# Reading an antibody interface on a DUF2635 protein

The surface this antibody covers is made of loops and a short stretch of helix, with hydrophobic side chains lying among charged ones. It belongs to a DUF2635 domain-containing protein from Gammaproteobacteria.

Target sequence: IGASMTQAVTVRPVQGRLILMPERDFQPVPAEGVLVERNAFYARAIKQGDLEVVPDAPAATPVPAV

Starting antibody Fv: VH: QVQLQESGPGLVKPSETLSLTCTVSGGSSPISDETWGWIRQPPGKGLEWIGSILGAEITYYNPSLKSRVTISVDTSKNQFSLKMNSMTAADTAVYYCARIEDITFEDPSGPQVFYFDYWGQGTLVTVSS VL: QSALTQPPSVSGAPGQRVAISCTGSSADGGPLHGFHWYQQLPRTAPKLLIYGNTERASGVPDRFSGSQSGTSASLVITGLQPEDEADYFCQSLRRGPSGFVFGTGTKVTVL

Every structure and outcome here is computed, so the verdicts reflect predictions rather than measured affinities.

Numbering runs sequentially along each chain. Antibody residues are marked heavy or light, and all others belong to the target. Each variant is built on the baseline, the best design so far, and compared with it. Its edits carry forward only if it becomes the new baseline.

## Serine in place of light Arg95

Light Arg95, in CDR-L3, lies against the target's Phe26, Gln27 and Pro28. How does serine here affect recognition of the target?

Predicted recognition is essentially the same. Serine trades that packing for a hydrogen bond to the Phe26 backbone, while heavy Phe114 gains contact with Phe41. The gains and losses may roughly cancel.

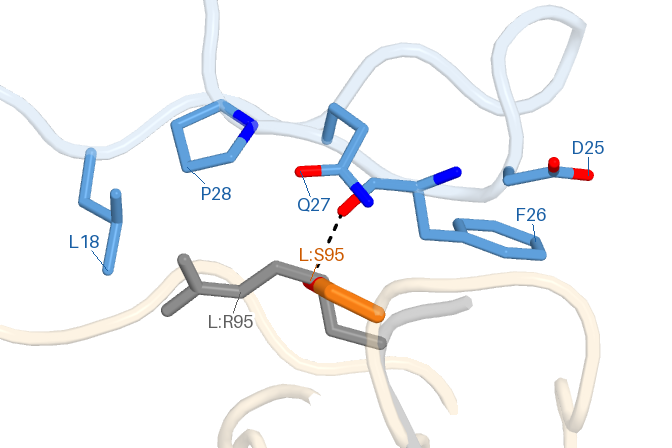
Serine (orange) in place of light Arg95 (gray), with target residues including Phe26, Gln27 and Pro28 in blue. Here and below, any dashes link polar atoms that lie close in one sampled model; the text goes by what most predictions agree on, which may be fewer bonds.

## Methionine in place of heavy Gln112, glutamate in place of light Leu93

Heavy Gln112, in CDR-H3, makes a backbone-to-backbone hydrogen bond with Leu18, touches Ile19 and hydrogen-bonds to the Leu20 backbone. Light Leu93, in CDR-L3, rests on Phe26. What do the two edits mean for target engagement?

Engagement is predicted to be much weaker. The antibody cannot be placed reliably on the target, so its new contacts are unknown. Losing a polar amide and setting a charge beside an aromatic ring could each be costly, but this variant cannot separate them.

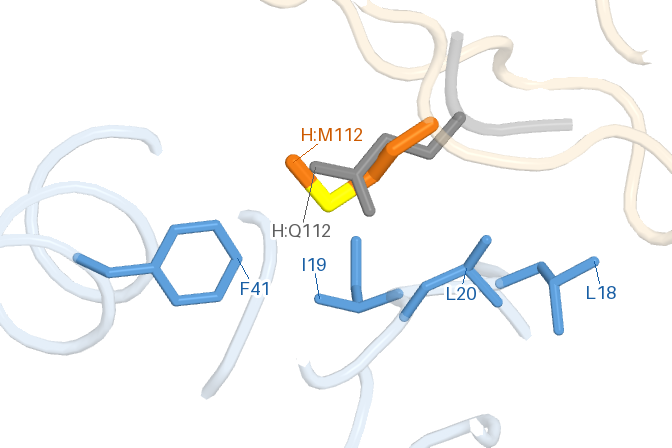
Methionine in place of heavy Gln112, with target Leu18, Ile19, Leu20 and Phe41.

## Tyrosine in place of heavy Pro108

Heavy Pro108, in CDR-H3, only grazes the target loop from Gln15 to Leu18. Does tyrosine here damage the interface?

No, binding is predicted to hold. Tyrosine hydrogen-bonds to Gln15 and leans on Arg17, while heavy Thr104 loses contact with Ile19. Added contacts at this apparent edge of the site seem to bring little net benefit.

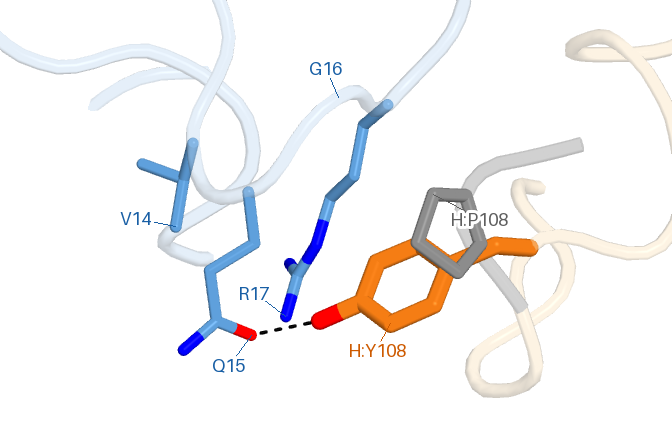
Tyrosine in place of heavy Pro108, with target Gln15, Gly16 and Arg17.

## Lysine in place of heavy Tyr60

Heavy Tyr60, in CDR-H2, sits against Pro22 and Phe26. What effect does lysine have on recognition?

Predicted recognition improves, and this variant becomes the baseline. Lysine keeps both contacts and adds a salt bridge to Asp25, while heavy Phe114 picks up Phe41. Lysine probably suits this spot because its hydrocarbon stem can pack while its charged tip reaches the acid.

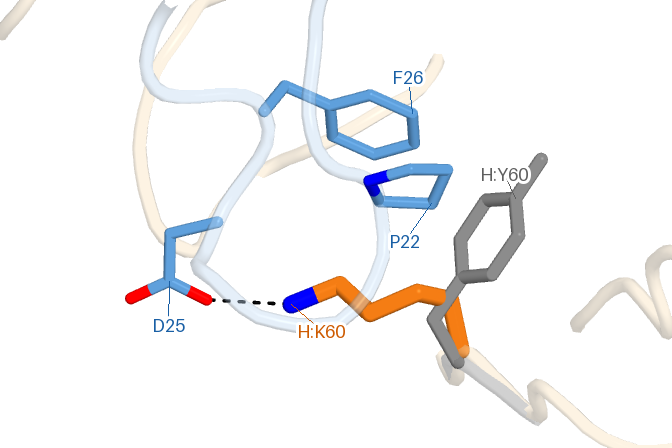
Lysine in place of heavy Tyr60, with target Pro22, Asp25 and Phe26.

## Histidine in place of light Pro97

Light Pro97, in CDR-L3, rests against Asp25. What would you predict for engagement with histidine here?

Modelled engagement is weaker. Histidine hardly reaches Asp25, and heavy Ile58 loses Phe41, although heavy Phe114 and light Arg95 gain contact with Phe26. In this baseline, proline's compact ring may help seat the loop.

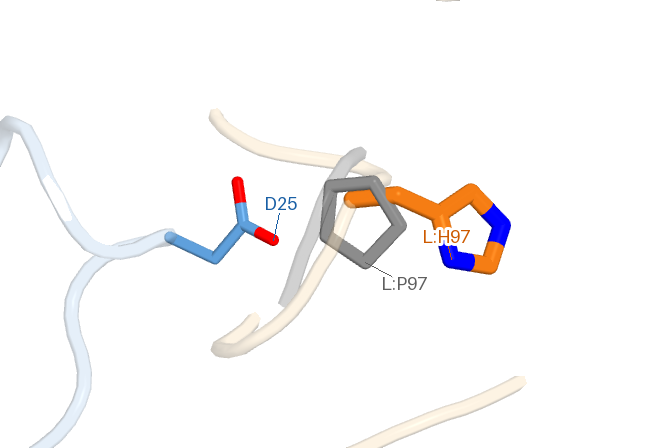
Histidine in place of light Pro97, with target Asp25.

## Aspartate in place of heavy Thr35

Heavy Thr35, in CDR-H1, has no consistent contact with the target. Does aspartate here harm the interface?

No, it is predicted to benefit binding, and the edit joins the baseline. Aspartate forms a salt bridge with Arg44 on the target's helix. Heavy Asp33 also gains a backbone hydrogen bond to Arg44, and heavy Phe114 meets Phe26. Giving an idle position a complementary charge is the likely source of the gain.

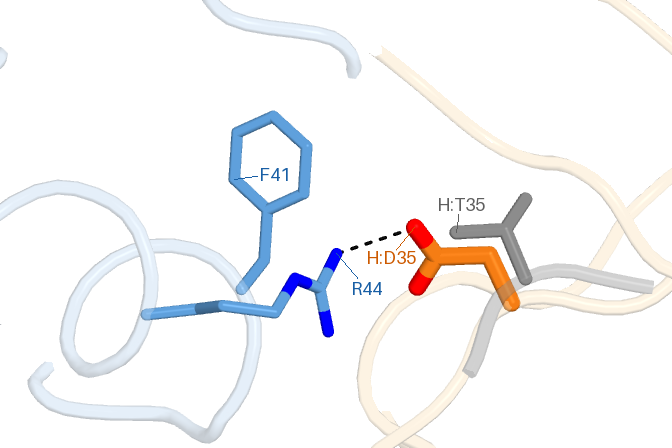
Aspartate in place of heavy Thr35, with target Phe41 and Arg44.

## Arginine in place of heavy Ile58

Heavy Ile58, in CDR-H2, nestles against Pro22, Glu23 and Phe41. How does recognition respond to arginine?

Predicted recognition suffers badly. Arginine keeps Glu23 and forms a salt bridge with Glu37, but gives up Pro22 and Phe41. Its neighbours lose contacts too: heavy Leu54 with Phe41, heavy Glu57 with Asn39, and heavy Lys60 with Pro22. One new charge pair apparently cannot repay the loss of packing across the loop.

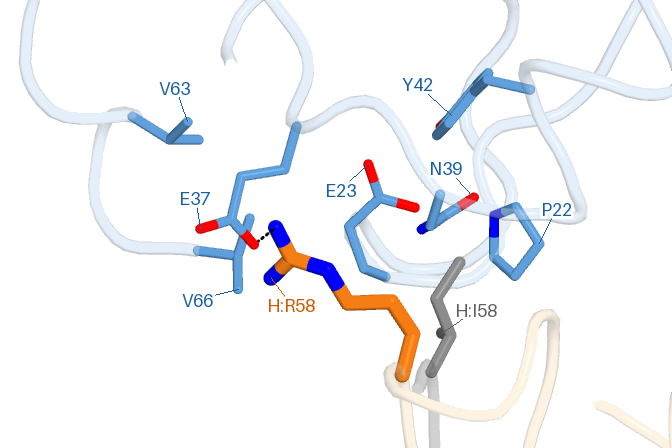
Arginine in place of heavy Ile58, with target residues including Pro22, Glu23, Glu37 and Asn39.

## Phenylalanine in place of heavy Leu54, valine in place of light Arg95

Heavy Leu54, in CDR-H2, touches Pro22 and Phe41, while light Arg95 now lies along Gln27 and Pro28. What follows for engagement when both change?

Engagement is predicted to be stronger, and both edits enter the baseline. Phenylalanine spans Pro22, Phe26 and Phe41, and valine keeps only Gln27. Heavy Ile58 gains Tyr42, while heavy Lys60 loses Pro22 and heavy Asp102 loses its salt bridge with Arg44. Fuller aromatic packing is a plausible reason, but neither edit is tested alone, so the credit belongs to the pair.

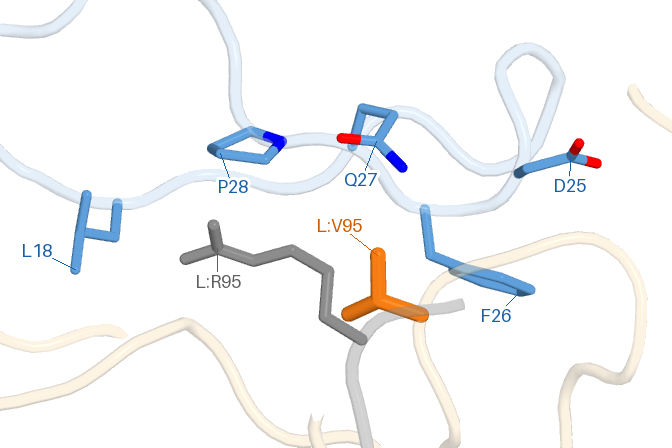
Valine in place of light Arg95, with target residues including Phe26, Gln27 and Pro28.

## Phenylalanine in place of heavy Gln112

Heavy Gln112 still touches Ile19 and hydrogen-bonds to the backbones of Leu18 and Leu20. Is phenylalanine here damaging to the interface?

Yes, binding is expected to suffer. The ring lies against Leu18 and Ile19, but both hydrogen bonds disappear. Among other shifts, heavy Ile58 loses Asn39 and Tyr42, and heavy Glu57 leaves Asn39 and approaches the like-charged Glu37. Despite its greasy side chains, this target segment seems to need a partner for its backbone.

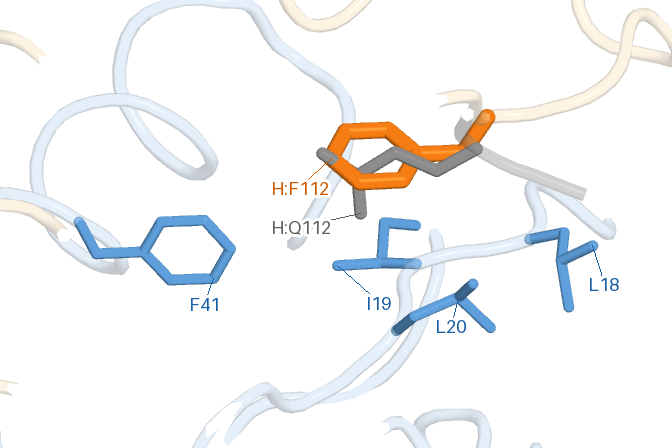
Phenylalanine in place of heavy Gln112, with target Leu18, Ile19, Leu20 and Phe41.

## Tryptophan in place of light Leu93

Light Leu93 sits against Phe26. What does tryptophan here do to recognition?

Predicted recognition falls sharply. Tryptophan reaches both Phe26 and Leu20, but light His33 loses Leu20, light Pro97 loses Asp25 and heavy Ile58 loses Tyr42. The large ring may win its extra contact by displacing neighbours.

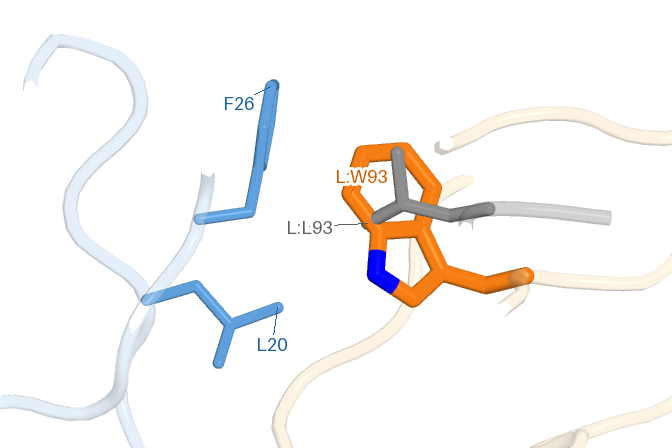
Tryptophan in place of light Leu93, with target Leu20 and Phe26.

## Glutamine in place of heavy Gly55

Heavy Gly55, in CDR-H2, just brushes Ala40 and Phe41 on the helix. What consequence would you expect glutamine to have for engagement?

Computed engagement is far weaker. Glutamine presses against both residues, heavy Lys60 adds packing against Asp25, and heavy Asp102 regains its salt bridge with Arg44. However, heavy Asp33 loses its hydrogen bond to Arg44, and heavy Ile58 loses Tyr42. Glycine may permit a close approach or a loop shape that glutamine disturbs.

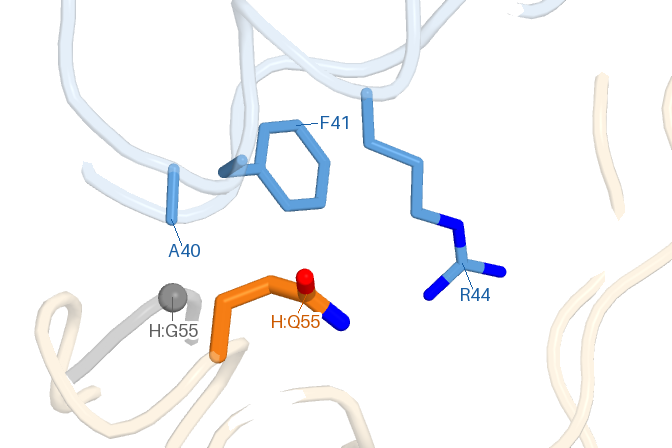
Glutamine in place of heavy Gly55, with target Ala40, Phe41 and Arg44.

## Glutamate in place of heavy Ser32

Heavy Ser32, in CDR-H1, makes only glancing contact with Ala40. Does glutamate here hurt the interface?

No, predicted binding holds. Glutamate touches Ala40 just as lightly, and its charge probably stays in solvent.

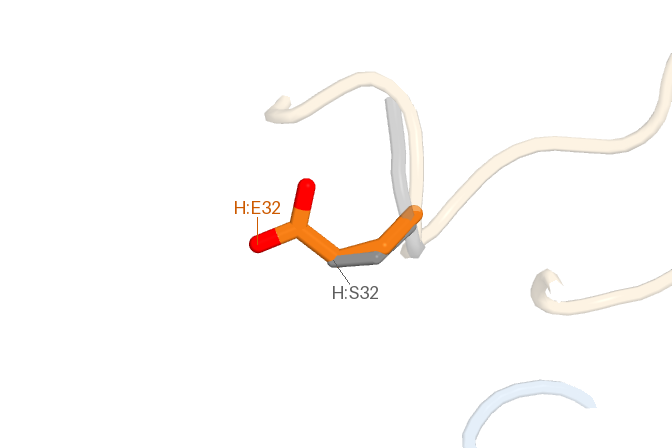
Glutamate in place of heavy Ser32, with no target residue near enough to be drawn.

## Aspartate in place of heavy Pro30, glycine in place of heavy Pro108

Heavy Pro30, in CDR-H1, makes no lasting target contact, and heavy Pro108 skims Gln15, Gly16 and Leu18. How does replacing both affect recognition?

Recognition looks essentially unchanged in the prediction. Aspartate finds no steady partner, and glycine only grazes Gly16, Arg17 and Leu18. Both positions appear peripheral.

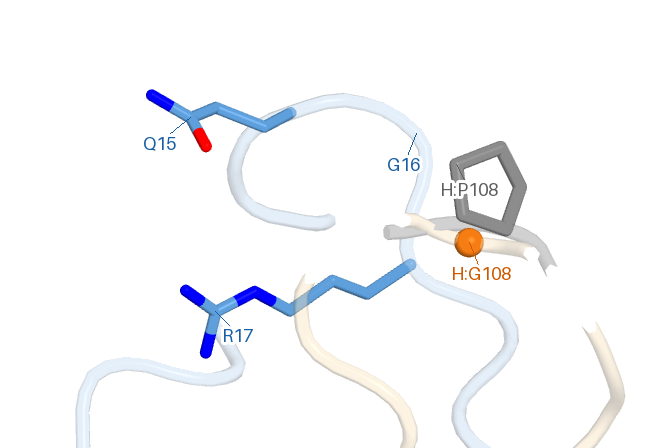
Glycine in place of heavy Pro108, with target Gln15, Gly16 and Arg17.

## Tyrosine in place of light Phe100

Light Phe100, in CDR-L3, is in faint contact with Phe26. What happens to engagement with tyrosine here?

Engagement is predicted to weaken. Tyrosine makes the same faint contact, so the target contacts do not explain the result.

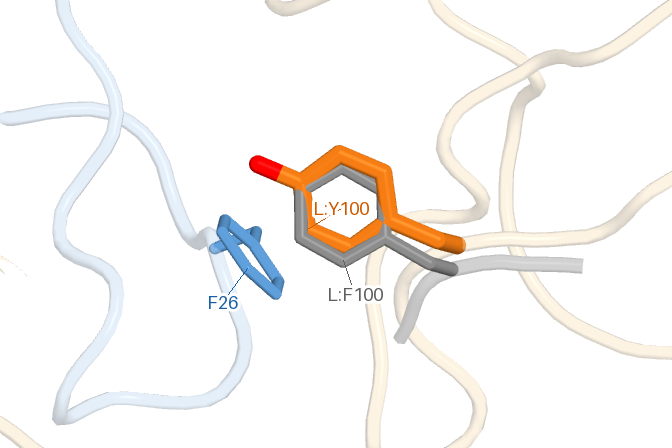
Tyrosine in place of light Phe100, with target Phe26.

## Glutamine in place of heavy Glu57, histidine in place of light Pro97

Heavy Glu57, in CDR-H2, lies against Asn39, and light Pro97 against Asp25. Do these edits together damage the interface?

No, binding is expected to stay about level. Glutamine keeps Asn39 and adds a hydrogen bond to Glu37. Histidine again hardly reaches Asp25, while light His33 loses Leu20 and light Val95 loses Gln27. Since histidine alone fares worse, glutamine may be compensating, though the baseline also differs between the two variants.

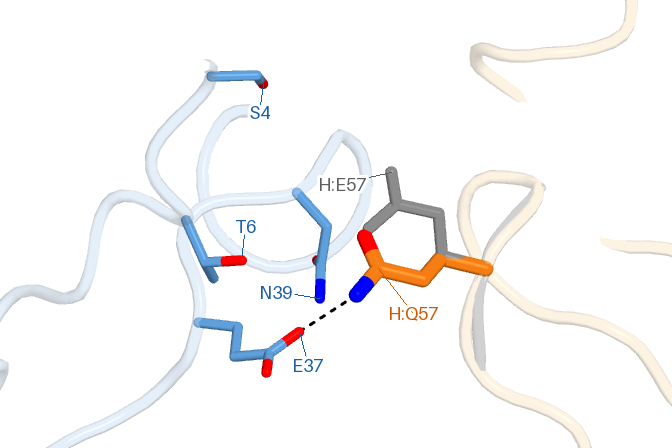
Glutamine in place of heavy Glu57, with target residues including Glu37 and Asn39.

## Tyrosine in place of heavy Glu34

Heavy Glu34, in CDR-H1, lies at the fringe of Arg44. How does tyrosine here influence recognition?

Modelled recognition is much the same. Tyrosine likewise makes little contact with Arg44. Heavy Ser32 gains a backbone hydrogen bond to that arginine while heavy Ile58 loses Phe41 and Tyr42, changes that may offset each other.

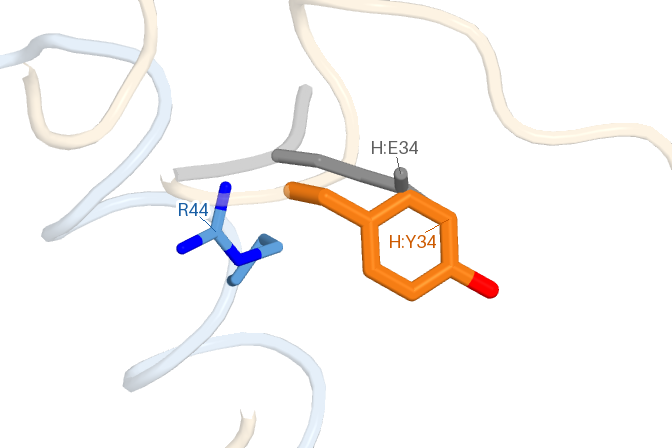
Tyrosine in place of heavy Glu34, with target Arg44.

## The edits carried forward

The best design has aspartate in place of heavy Thr35, phenylalanine in place of heavy Leu54, lysine in place of heavy Tyr60 and valine in place of light Arg95. It ranks far above the start in the predictions, and its interface is modelled with confidence.

Final sequence: VH: QVQLQESGPGLVKPSETLSLTCTVSGGSSPISDEDWGWIRQPPGKGLEWIGSIFGAEITKYNPSLKSRVTISVDTSKNQFSLKMNSMTAADTAVYYCARIEDITFEDPSGPQVFYFDYWGQGTLVTVSS VL: QSALTQPPSVSGAPGQRVAISCTGSSADGGPLHGFHWYQQLPRTAPKLLIYGNTERASGVPDRFSGSQSGTSASLVITGLQPEDEADYFCQSLRVGPSGFVFGTGTKVTVL

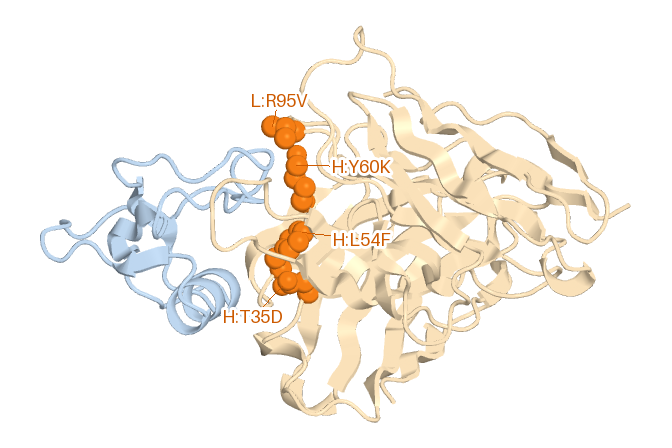
The whole final complex, with the target pale blue, the antibody pale orange and the side chains that differ from the start as orange spheres.

## What this target wants from a binder

The predictions favor hydrophobic cover over the target's Leu20, Pro22, Phe26 and Phe41. Aromatic heavy Phe54 and heavy Phe114 supply it, together with aliphatic heavy Ile58 and light Leu93.

Beside that patch, they favor complementary charges that leave the packing intact: lysine at heavy 60 for Asp25, and aspartate at heavy 35 for Arg44. They also favor glutamine at heavy 112, which hydrogen-bonds to the backbones of Leu18 and Leu20. The best design retains further hydrogen bonds from heavy Thr104 to Asp50 and from light Gly96 to the Asp25 backbone, though neither position is varied.

The predictions argue against trading the packing at heavy 58 for a salt bridge, adding bulk at heavy Gly55 or light Leu93, making heavy 112 hydrophobic, or adding a hydroxyl to light Phe100. Proline is the safer choice at light 97. Heavy positions 30, 32, 34 and 108 and light 95 tolerate the replacements tried. Throughout, a new contact is best judged alongside what its neighbours lose.